Designing a minibinder against PurS, one mutant at a time

Our starting design is a helical minibinder of 93 residues that rests mainly with its third and fourth helices against PurS, a subunit of bacterial phosphoribosylformylglycinamidine synthase.

The target sequence: MRKFKITIDIMPIDSVLDPQGEAIELILKNNPNYQANNFRVGKKIEFTLESNNNSTAKNTVKDLCEKFLVNEIIEKYKIKIENAKN

The starting binder sequence: MSEEKKELKKIFDEEVDKFDIDPEIKELFKKAFEKILSLDGMPAGSFFIDAMGFIELAMLFDPETRKIALKKFIKEGVELWEKSYEIKKKLNQ

A model of the two together, with the target as the first chain:
């Protein structure tokens, strides 16, 4: 068994309303210090996974995303897999 | 509901109860998450994380705006997840 460092970056799909981004815009709309719009709020999830190899680790993480962490109909994601340092 | 889903439901409800928001709104969140869990195969952790993040942002609003924003999030969130479920079922046919 080898240790892998996993990073998952999750963002709402561009065409899907993002309530957190909307809330940030509303909070800031009357603040003259900031001229910012189109906020999109994502998730970055990092963890360690024990697996036999990179390919098996990727399949395990993909399954975790599909079954628990990511609604692929409304979200997009990228997986990064690294060998973990001892 | 499976034992795993019952435990996740309990954790979600406990986290919601920690927020200083109207009891009516707490109940709506709890019922929404129960509905999300009933959609077999849907990634409930995604909704859980989004709900907690949104409540945190909503605490920055005045109480009346907060109540409106939270009710809207719940209603539209459940609808979006029901739509997502139907799309996912069609793709698996």
């Amino acid at each position: 068994m080898r240790k892998f460092k996993i990073t998952i970056d999750i963002m709402p799909i561009d065409s899907v309303l993002d309530p957190q981004g909307e809330a940030i815009e509303l909070i800031l709309k009357n603040n003259p210090n900031y001229q910012a719009n189109n906020f999109r709020v994502g998730k970055k999830i990092e963890f360690t996974l024990e697996s036999n190899n990179n390919s098996t680790a990727k399949n395990t993480v993909k399954d975790l995303c599909e079954k628990f962490l990511v609604n692929e109909i409304i979200e997009k994601y990228k997986i990064k897999i690294e060998n973990a340092k001892n | 509901m499976s034992e795993e889903k019952k435990e996740l439901k309990k954790i979600f409800d406990e986290e919601v109860d920690k927020f200083d928001i109207d009891p009516e709104i707490k109940e709506l969140f709890k019922k929404a998450f129960e509905k999300i869990l009933s959609l077999d195969g849907m990634p409930a952790g995604s909704f859980f994380i989004d709900a907690m993040g949104f409540i945190e942002l909503a605490m920055l609003f005045d109480p009346e705006t907060r109540k409106i924003a939270l009710k809207k999030f719940i209603k539209e969130g459940v609808e979006l997840w029901e739509k997502s479920y139907e799309i996912k079922k069609k793709l698996n046919q």

The binder's third helix begins beside the target's Phe68 and Val70, passes Lys43, and continues to a target helix carrying Pro19, Gln20, Ala23 and Ile27. Its fourth helix runs from that same patch to a target loop holding Asn71, Ile73 and Ile74.

Every structure and outcome here is a computer's prediction of the interface, and none is a laboratory measurement. Mutations are always in the binder, and we compare each mutant with the baseline, the best design up to that point.

We begin with serine 84 to glycine. This serine, in the fourth helix, hydrogen bonds to the target's Asn71 and lies against Ile73. The modelled interface deteriorates sharply. Glycine makes no such bond and only grazes Ile73, and elsewhere the backbone of binder Ser46 lets go of the target's Lys43. Losing the hydroxyl probably matters, and glycine's flexibility may also loosen the helix.

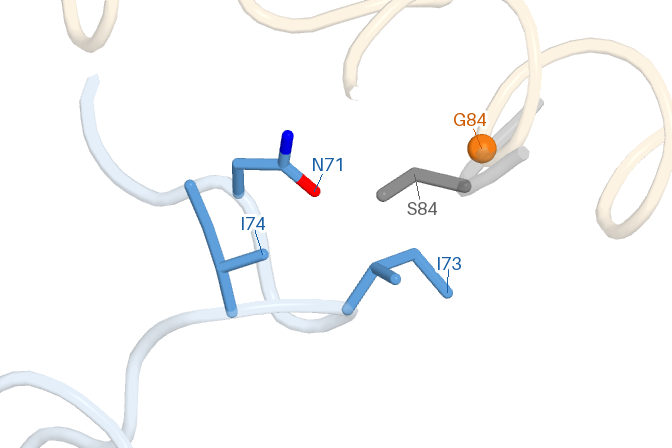
Serine 84 to glycine near the target's Asn71, Ile73 and Ile74, with the old side chain in gray, the new one in orange and target residues in blue. The close-ups each come from a single predicted structure, whose polar contacts are dashed; the discussion ignores those that don't recur across predictions.

Next we pair methionine 42 to arginine with glutamate 76 to arginine. The loop methionine brushes the target's Lys67 and Asn71, while the glutamate, in the fourth helix, just reaches its Leu17. This mutant is predicted to bind more weakly. Arg42 hydrogen bonds to the target's Asn71 and Arg76 settles against Leu17, so the contacts alone don't explain the decline.

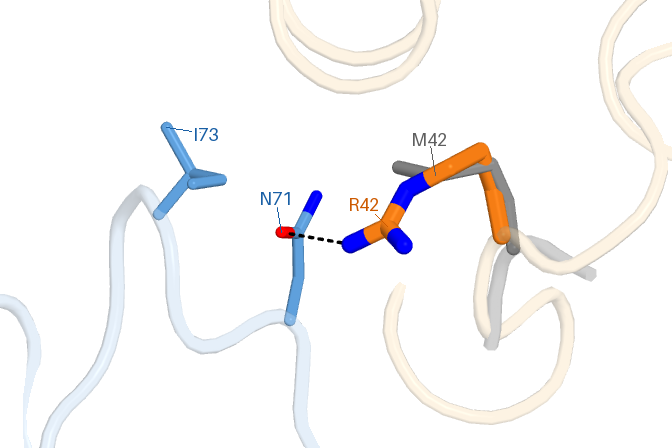
Methionine 42 to arginine, shown with the target's Asn71 and Ile73.

Now take phenylalanine 73 to glutamine, replacing a fourth-helix ring that rests on the target's Pro19. Predicted binding stays about the same. Glutamine still covers the proline, and binder Leu80 shifts onto it from the target's Ile74. Apparently this contact doesn't require an aromatic ring.

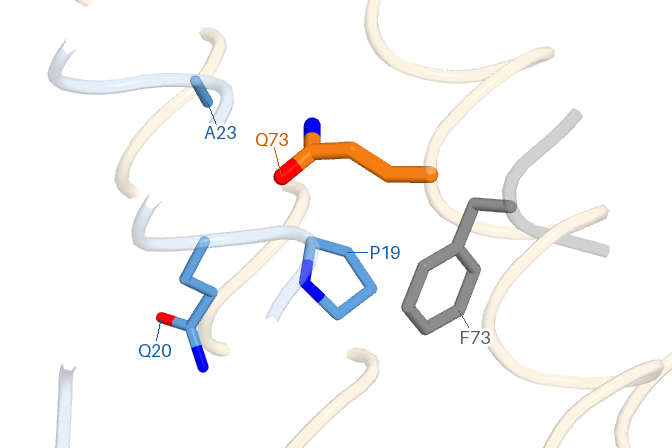
Phenylalanine 73 to glutamine beside the target's Pro19, Gln20 and Ala23.

Another mutant combines methionine 42 to leucine with tryptophan 81 to valine. The methionine has only its light contacts, whereas the tryptophan, in the fourth helix, leans on the target's Asn71. The pair is expected to reduce affinity. Neither new residue stays in touch with the target, and the side chain of binder Ser46 loses its hydrogen bond to the target's Lys43. Valine is plausibly too short to stand in for tryptophan, though the leucine may share the blame.

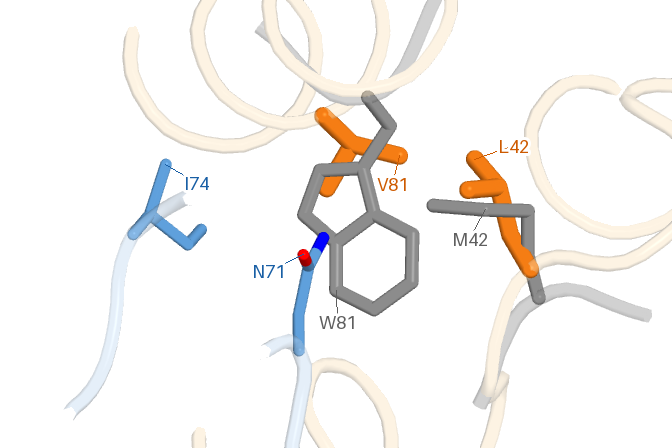
Tryptophan 81 to valine and methionine 42 to leucine, with the target's Asn71 and Ile74.

At the entrance to the third helix, we try proline 43 to valine and alanine 44 to tyrosine. The proline nestles against the target's Phe68, Val70 and Asn71, and the alanine skims Phe68. Predicted binding becomes much weaker. Valine keeps the proline's partners and adds the target's Lys67, but tyrosine finds no lasting contact, and binder Ile49, Phe54 and Leu57 each lose some packing. Either mutation may have disturbed how the helix is seated.

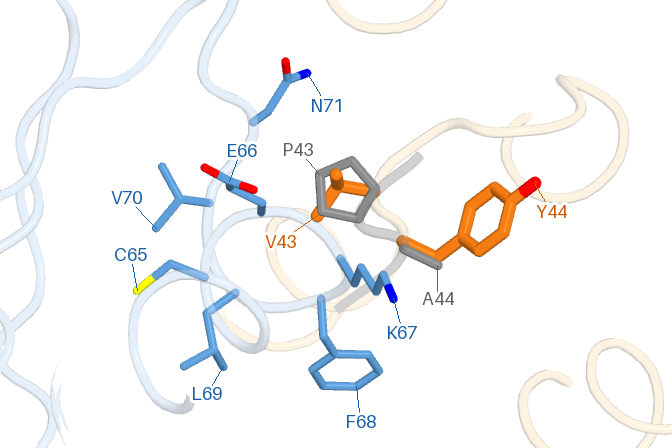
Proline 43 to valine and alanine 44 to tyrosine, alongside target residues Cys65 through Asn71.

Consider phenylalanine 54 to methionine together with isoleucine 87 to tyrosine. The phenylalanine, in the third helix, covers the target's Pro19 and Gln20, and the isoleucine, in the fourth, meets its Ile73. The modelled interface is essentially unchanged. Both replacements keep the same partners, which suggests that these sites accept other sizeable, mostly nonpolar side chains.

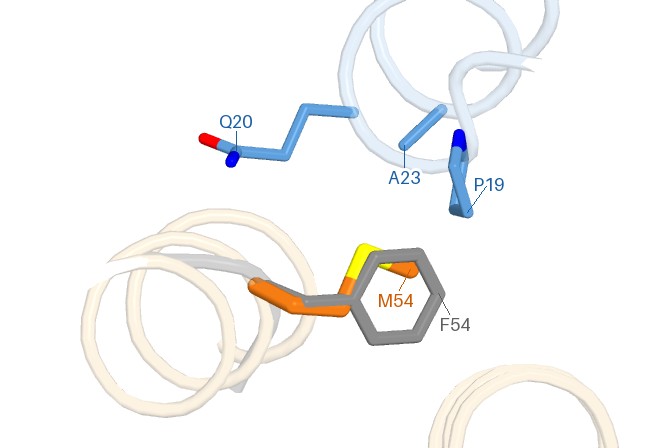
Phenylalanine 54 to methionine next to the target's Pro19, Gln20 and Ala23.

We turn to serine 46 to alanine with serine 84 to isoleucine. Ser46, early in the third helix, hydrogen bonds to the target's Lys43 and Glu75, makes a backbone bond with Phe68 and touches Val70. Ser84 has its bond to the target's Asn71. Here the prediction is for weaker binding. Alanine retains only the Phe68 and Val70 contacts, while isoleucine lies across the target's Asn71, Ile73 and Ile74 without a hydrogen bond. Nonpolar contact seems a poor exchange for the hydroxyls, although we can't separate the two mutations.

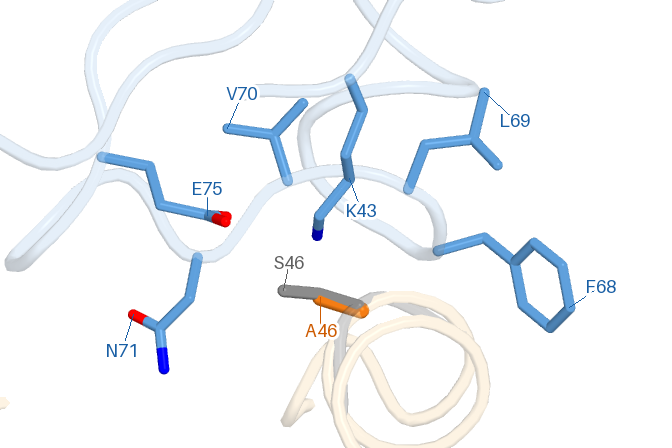
Serine 46 to alanine among the target's Lys43, Phe68, Val70 and Glu75.

What about lysine 88 to proline? The lysine sits late in the fourth helix and makes only glancing contact with the target's Glu66. The modelled interface deteriorates. Proline has no stable partner, and far away, binder Phe54 and Leu57 lose some of their hold on the target helix. Proline lacks the amide hydrogen that a helix relies on, so a distorted backbone is a reasonable explanation.

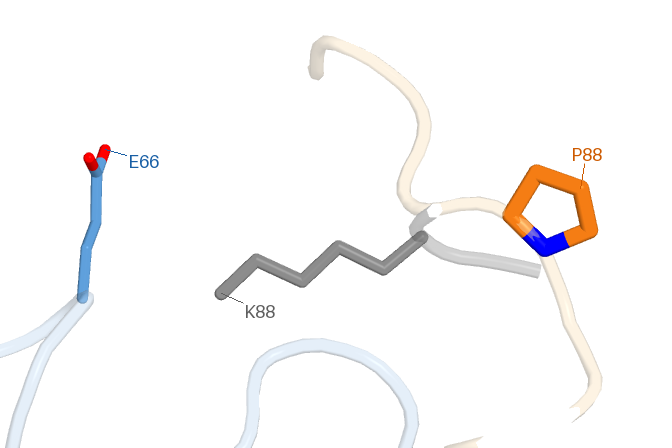
Lysine 88 to proline, shown with the target's Glu66.

Back in the loop, we make methionine 42 to glutamate and proline 43 to isoleucine. The methionine lightly touches the target's Lys67 and Asn71, and the proline sits on Phe68, Val70 and Asn71. We see a drop in predicted affinity. Glutamate rests against the target's Lys67, but isoleucine keeps only Asn71, and binder Gly45 loses its backbone hydrogen bond to the target's Phe68. The start of the third helix appears to have slipped, through either mutation or both.

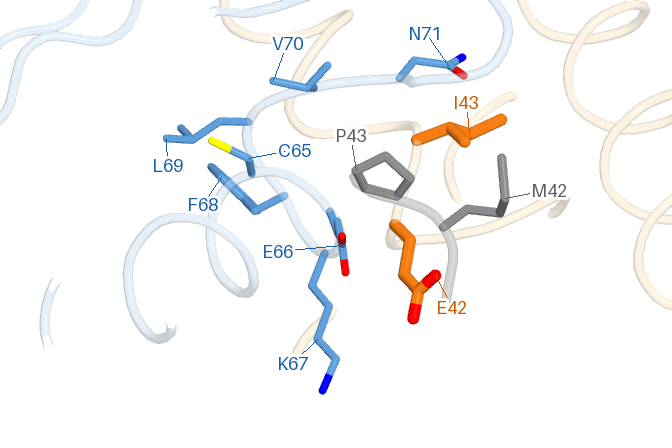
Proline 43 to isoleucine and methionine 42 to glutamate, facing target residues Cys65 through Asn71.

The next pair is serine 46 to methionine and lysine 72 to alanine. The serine bonds to the target's Lys43, Glu75 and Phe68, and the lysine, in the fourth helix, forms a salt bridge with its Glu22. The modelled interface deteriorates severely. The binder can no longer be placed with confidence, so we have no new contacts to read. Methionine may crowd the serine's polar niche, and alanine cannot form the salt bridge, but their separate costs are unknown.

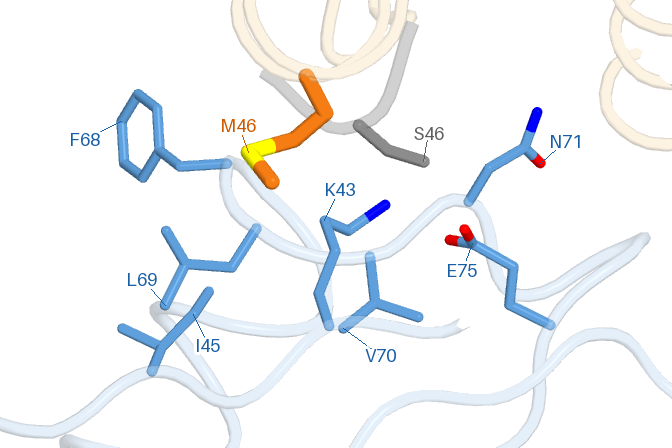
Serine 46 to methionine, with the target's Lys43, Phe68, Val70 and Glu75.

Now we have leucine 57 to methionine and leucine 91 to phenylalanine. Leu57, in the third helix, fits against the target's Gln20, Ala23 and Ile24, while Leu91, near the binder's end, hardly reaches the target's Ile73. Expected affinity changes little. The pose shifts, with methionine moving to the target's Ile27 and phenylalanine making no consistent contact. Fresh contacts, including a hydrogen bond from binder Asp50 to the target's Gln20, may offset those lost.

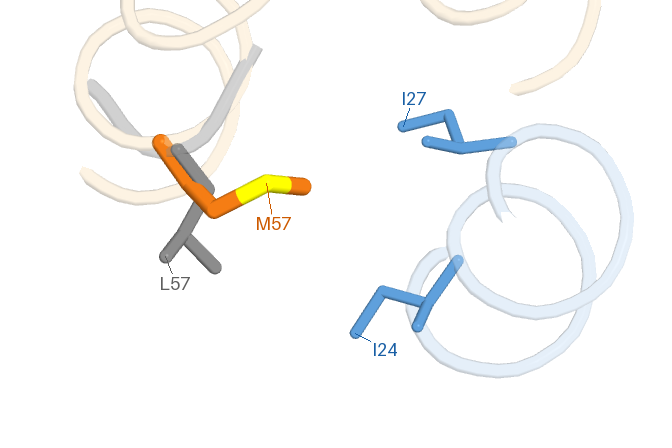
Leucine 57 to methionine near the target's Ile24 and Ile27, with the old binder overlaid on the new pose.

Then comes alanine 69 to leucine, at a fourth-helix position with no regular target contact. This mutant is predicted to bind more tightly, and it becomes the baseline. Leucine just reaches the target's Leu26, while the backbone bond from binder Ser46 to the target's Lys43 disappears. The longer side chain may extend the hydrophobic patch, though so faint a contact is only a partial explanation.

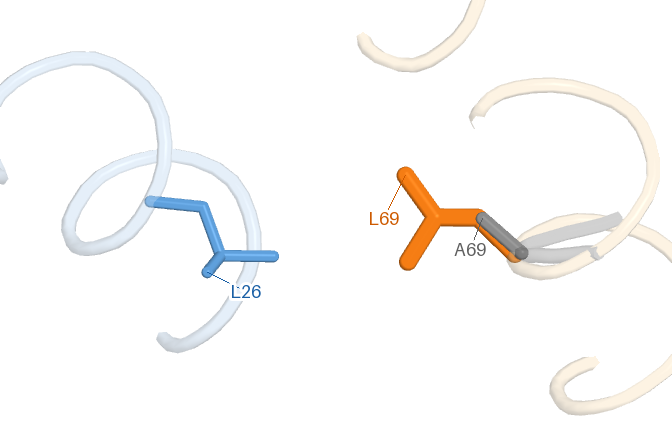
Alanine 69 to leucine, opposite the target's Leu26.

With Leu69 in place, we try glycine 41 to aspartate and glycine 53 to serine. The first, in the loop, grazes the target's Glu66, and the second, in the third helix, grazes its Gln20. The modelled interface improves, and both mutations join the baseline. Aspartate has no persistent partner and serine still only brushes Gln20, so contacts don't account for the gain. Replacing either flexible glycine might steady the binder.

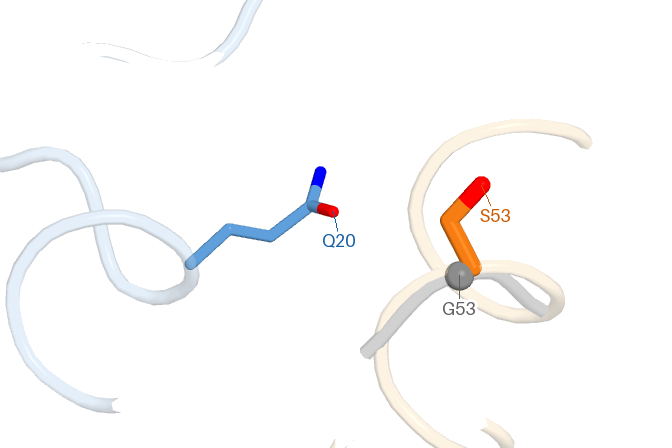
Glycine 53 to serine beside the target's Gln20.

On this baseline we test phenylalanine 54 to histidine with serine 84 to tyrosine. The ring lies over the target's Pro19 and Gln20, and the serine bonds to Asn71 next to Ile73. The combination is expected to reduce affinity greatly. No reliable binding pose emerges. Histidine is more polar than the phenylalanine or methionine that fit earlier, and tyrosine's hydroxyl sits much farther out than serine's, so either could be responsible.

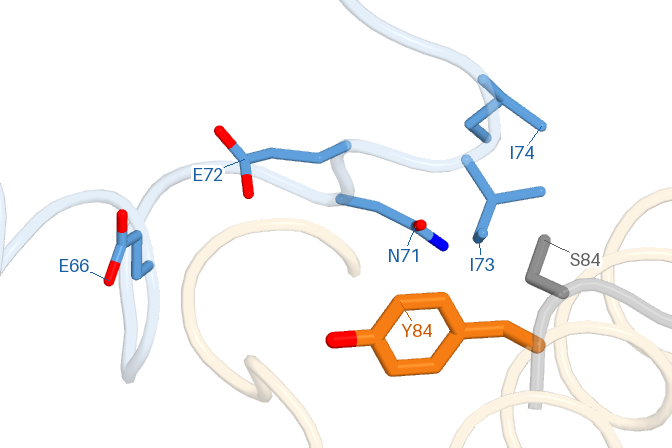
Serine 84 to tyrosine, with the target's Glu66, Asn71, Glu72, Ile73 and Ile74.

Let's look at aspartate 50 to glutamate. This third-helix aspartate forms a salt bridge with the target's Lys43, while sitting close to the like charge of Glu75. The mutant is predicted to bind more weakly. The salt bridge is gone, and the glutamate lies near both Asp18 and Glu75 of the target. The extra methylene seems to carry the charge away from its partner and toward other acids.

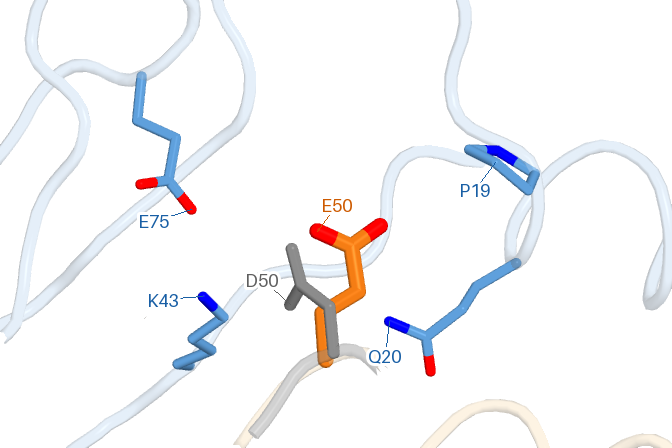
Aspartate 50 to glutamate among the target's Pro19, Gln20, Lys43 and Glu75.

We stay there for aspartate 50 to asparagine, paired with leucine 57 to methionine. The aspartate bridges to the target's Lys43, and the leucine contacts Gln20, Ala23 and Ile24. Predicted affinity falls steeply. Asparagine offers Lys43 only a neutral hydrogen bond, while methionine keeps the leucine's partners. Since an earlier mutant tolerated Met57, the missing charge is the likelier cause, although it isn't tested alone.

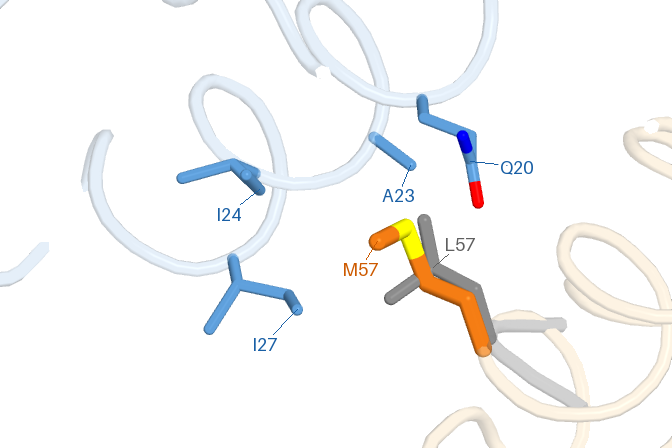
Leucine 57 to methionine against the target's Gln20, Ala23, Ile24 and Ile27.

Here is proline 43 to methionine on its own, replacing the ring that sits on the target's Phe68, Val70 and Asn71. The modelled interface deteriorates badly. Methionine keeps Val70 and Asn71 but gives up Phe68, and new contacts elsewhere don't compensate. The valine mutant kept Phe68 and also declined, so the common thread may be the loss of proline's rigid backbone just before the helix.

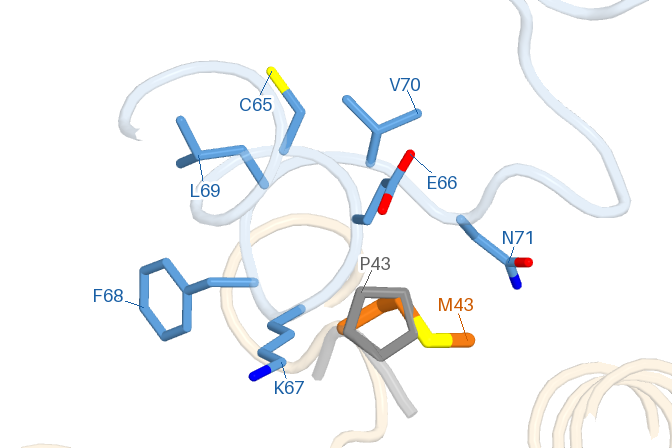
Proline 43 to methionine, alongside target residues Cys65 through Asn71.

We move to serine 53 to glutamine and phenylalanine 73 to tyrosine. The serine is at the fringe of the target's Gln20, and the phenylalanine rests on its Pro19. Together they are expected to enhance affinity, giving us a new baseline. Glutamine lightly touches the target's Gln20, Gly42 and Lys43, tyrosine stays on Pro19, and binder Trp81 gains contact with the target's Ile74. A closer overall fit may be the reason, but neither mutation can claim it alone.

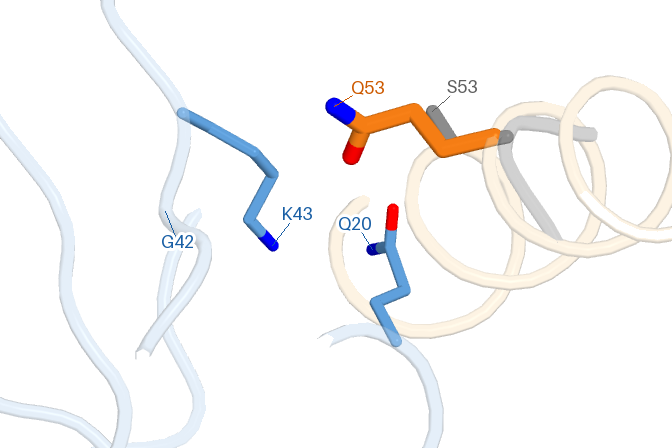
Serine 53 to glutamine, with the target's Gln20, Gly42 and Lys43.

Now consider leucine 57 to phenylalanine with tyrosine 73 to leucine. The leucine contacts the target's Gln20, Ala23 and Ile24, and the tyrosine covers Pro19. Predicted binding holds roughly level, so the baseline stands. Phenylalanine exchanges the target's Gln20 for Ile27, and the new leucine meets Pro19 and Gln20. Binder Gln53 gains hydrogen bonds to the target's Gln20 and Gly42 backbone, while binder Phe54 and Phe61 lose packing, so the changes probably cancel.

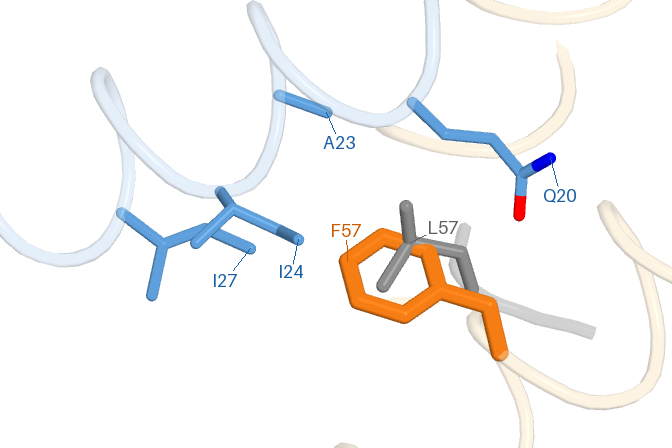
Leucine 57 to phenylalanine beside the target's Gln20, Ala23, Ile24 and Ile27.

The best design overall therefore carries glycine 41 to aspartate, glycine 53 to glutamine, alanine 69 to leucine and phenylalanine 73 to tyrosine. It is predicted to bind far more tightly than the starting design, with a confidently modelled interface.

Its sequence is: MSEEKKELKKIFDEEVDKFDIDPEIKELFKKAFEKILSLDDMPAGSFFIDAMQFIELAMLFDPETRKILLKKYIKEGVELWEKSYEIKKKLNQ

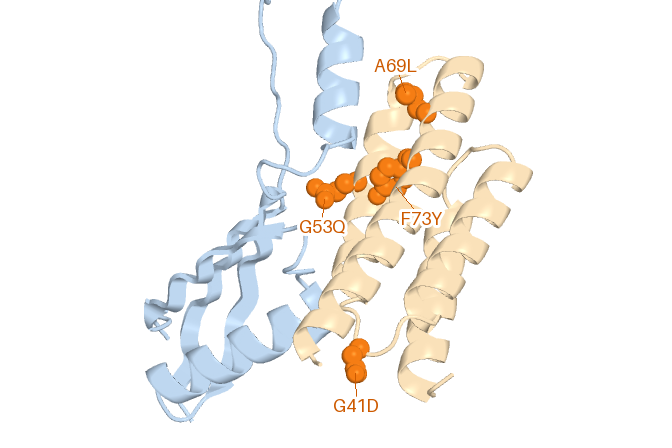
The whole final complex, with the target in pale blue, the binder in pale orange and the side chains that differ from the start as orange spheres.

So what does PurS want from a binder? The predictions favor a precise fit around the target's Lys43 and the stretch from Phe68 to Glu75. That means a rigid proline at binder position 43, a backbone bond from Gly45 to the target's Phe68, and a short acid at 50 for its Lys43. They also favor small hydroxyl side chains at 46 and 84, with large Trp81 beside the target's Asn71 and Ile74, though the evidence for 46 and 81 comes only from paired mutations.

The target helix from Pro19 to Ile27 looks more forgiving. There the predictions favor sizeable hydrophobic residues at binder positions 54 and 57, supported by Phe61, and accept several side chains at 73. The modelled gains come from building around the existing contacts, with leucine at 69 reaching the target's Leu26, and with Asp41, Gln53 and Tyr73 arriving in pairs of mutations. They argue against replacing Pro43, lengthening or neutralizing Asp50, trading the two serines for nonpolar or bulky residues, and putting glycine at 84 or proline at 88 in the fourth helix.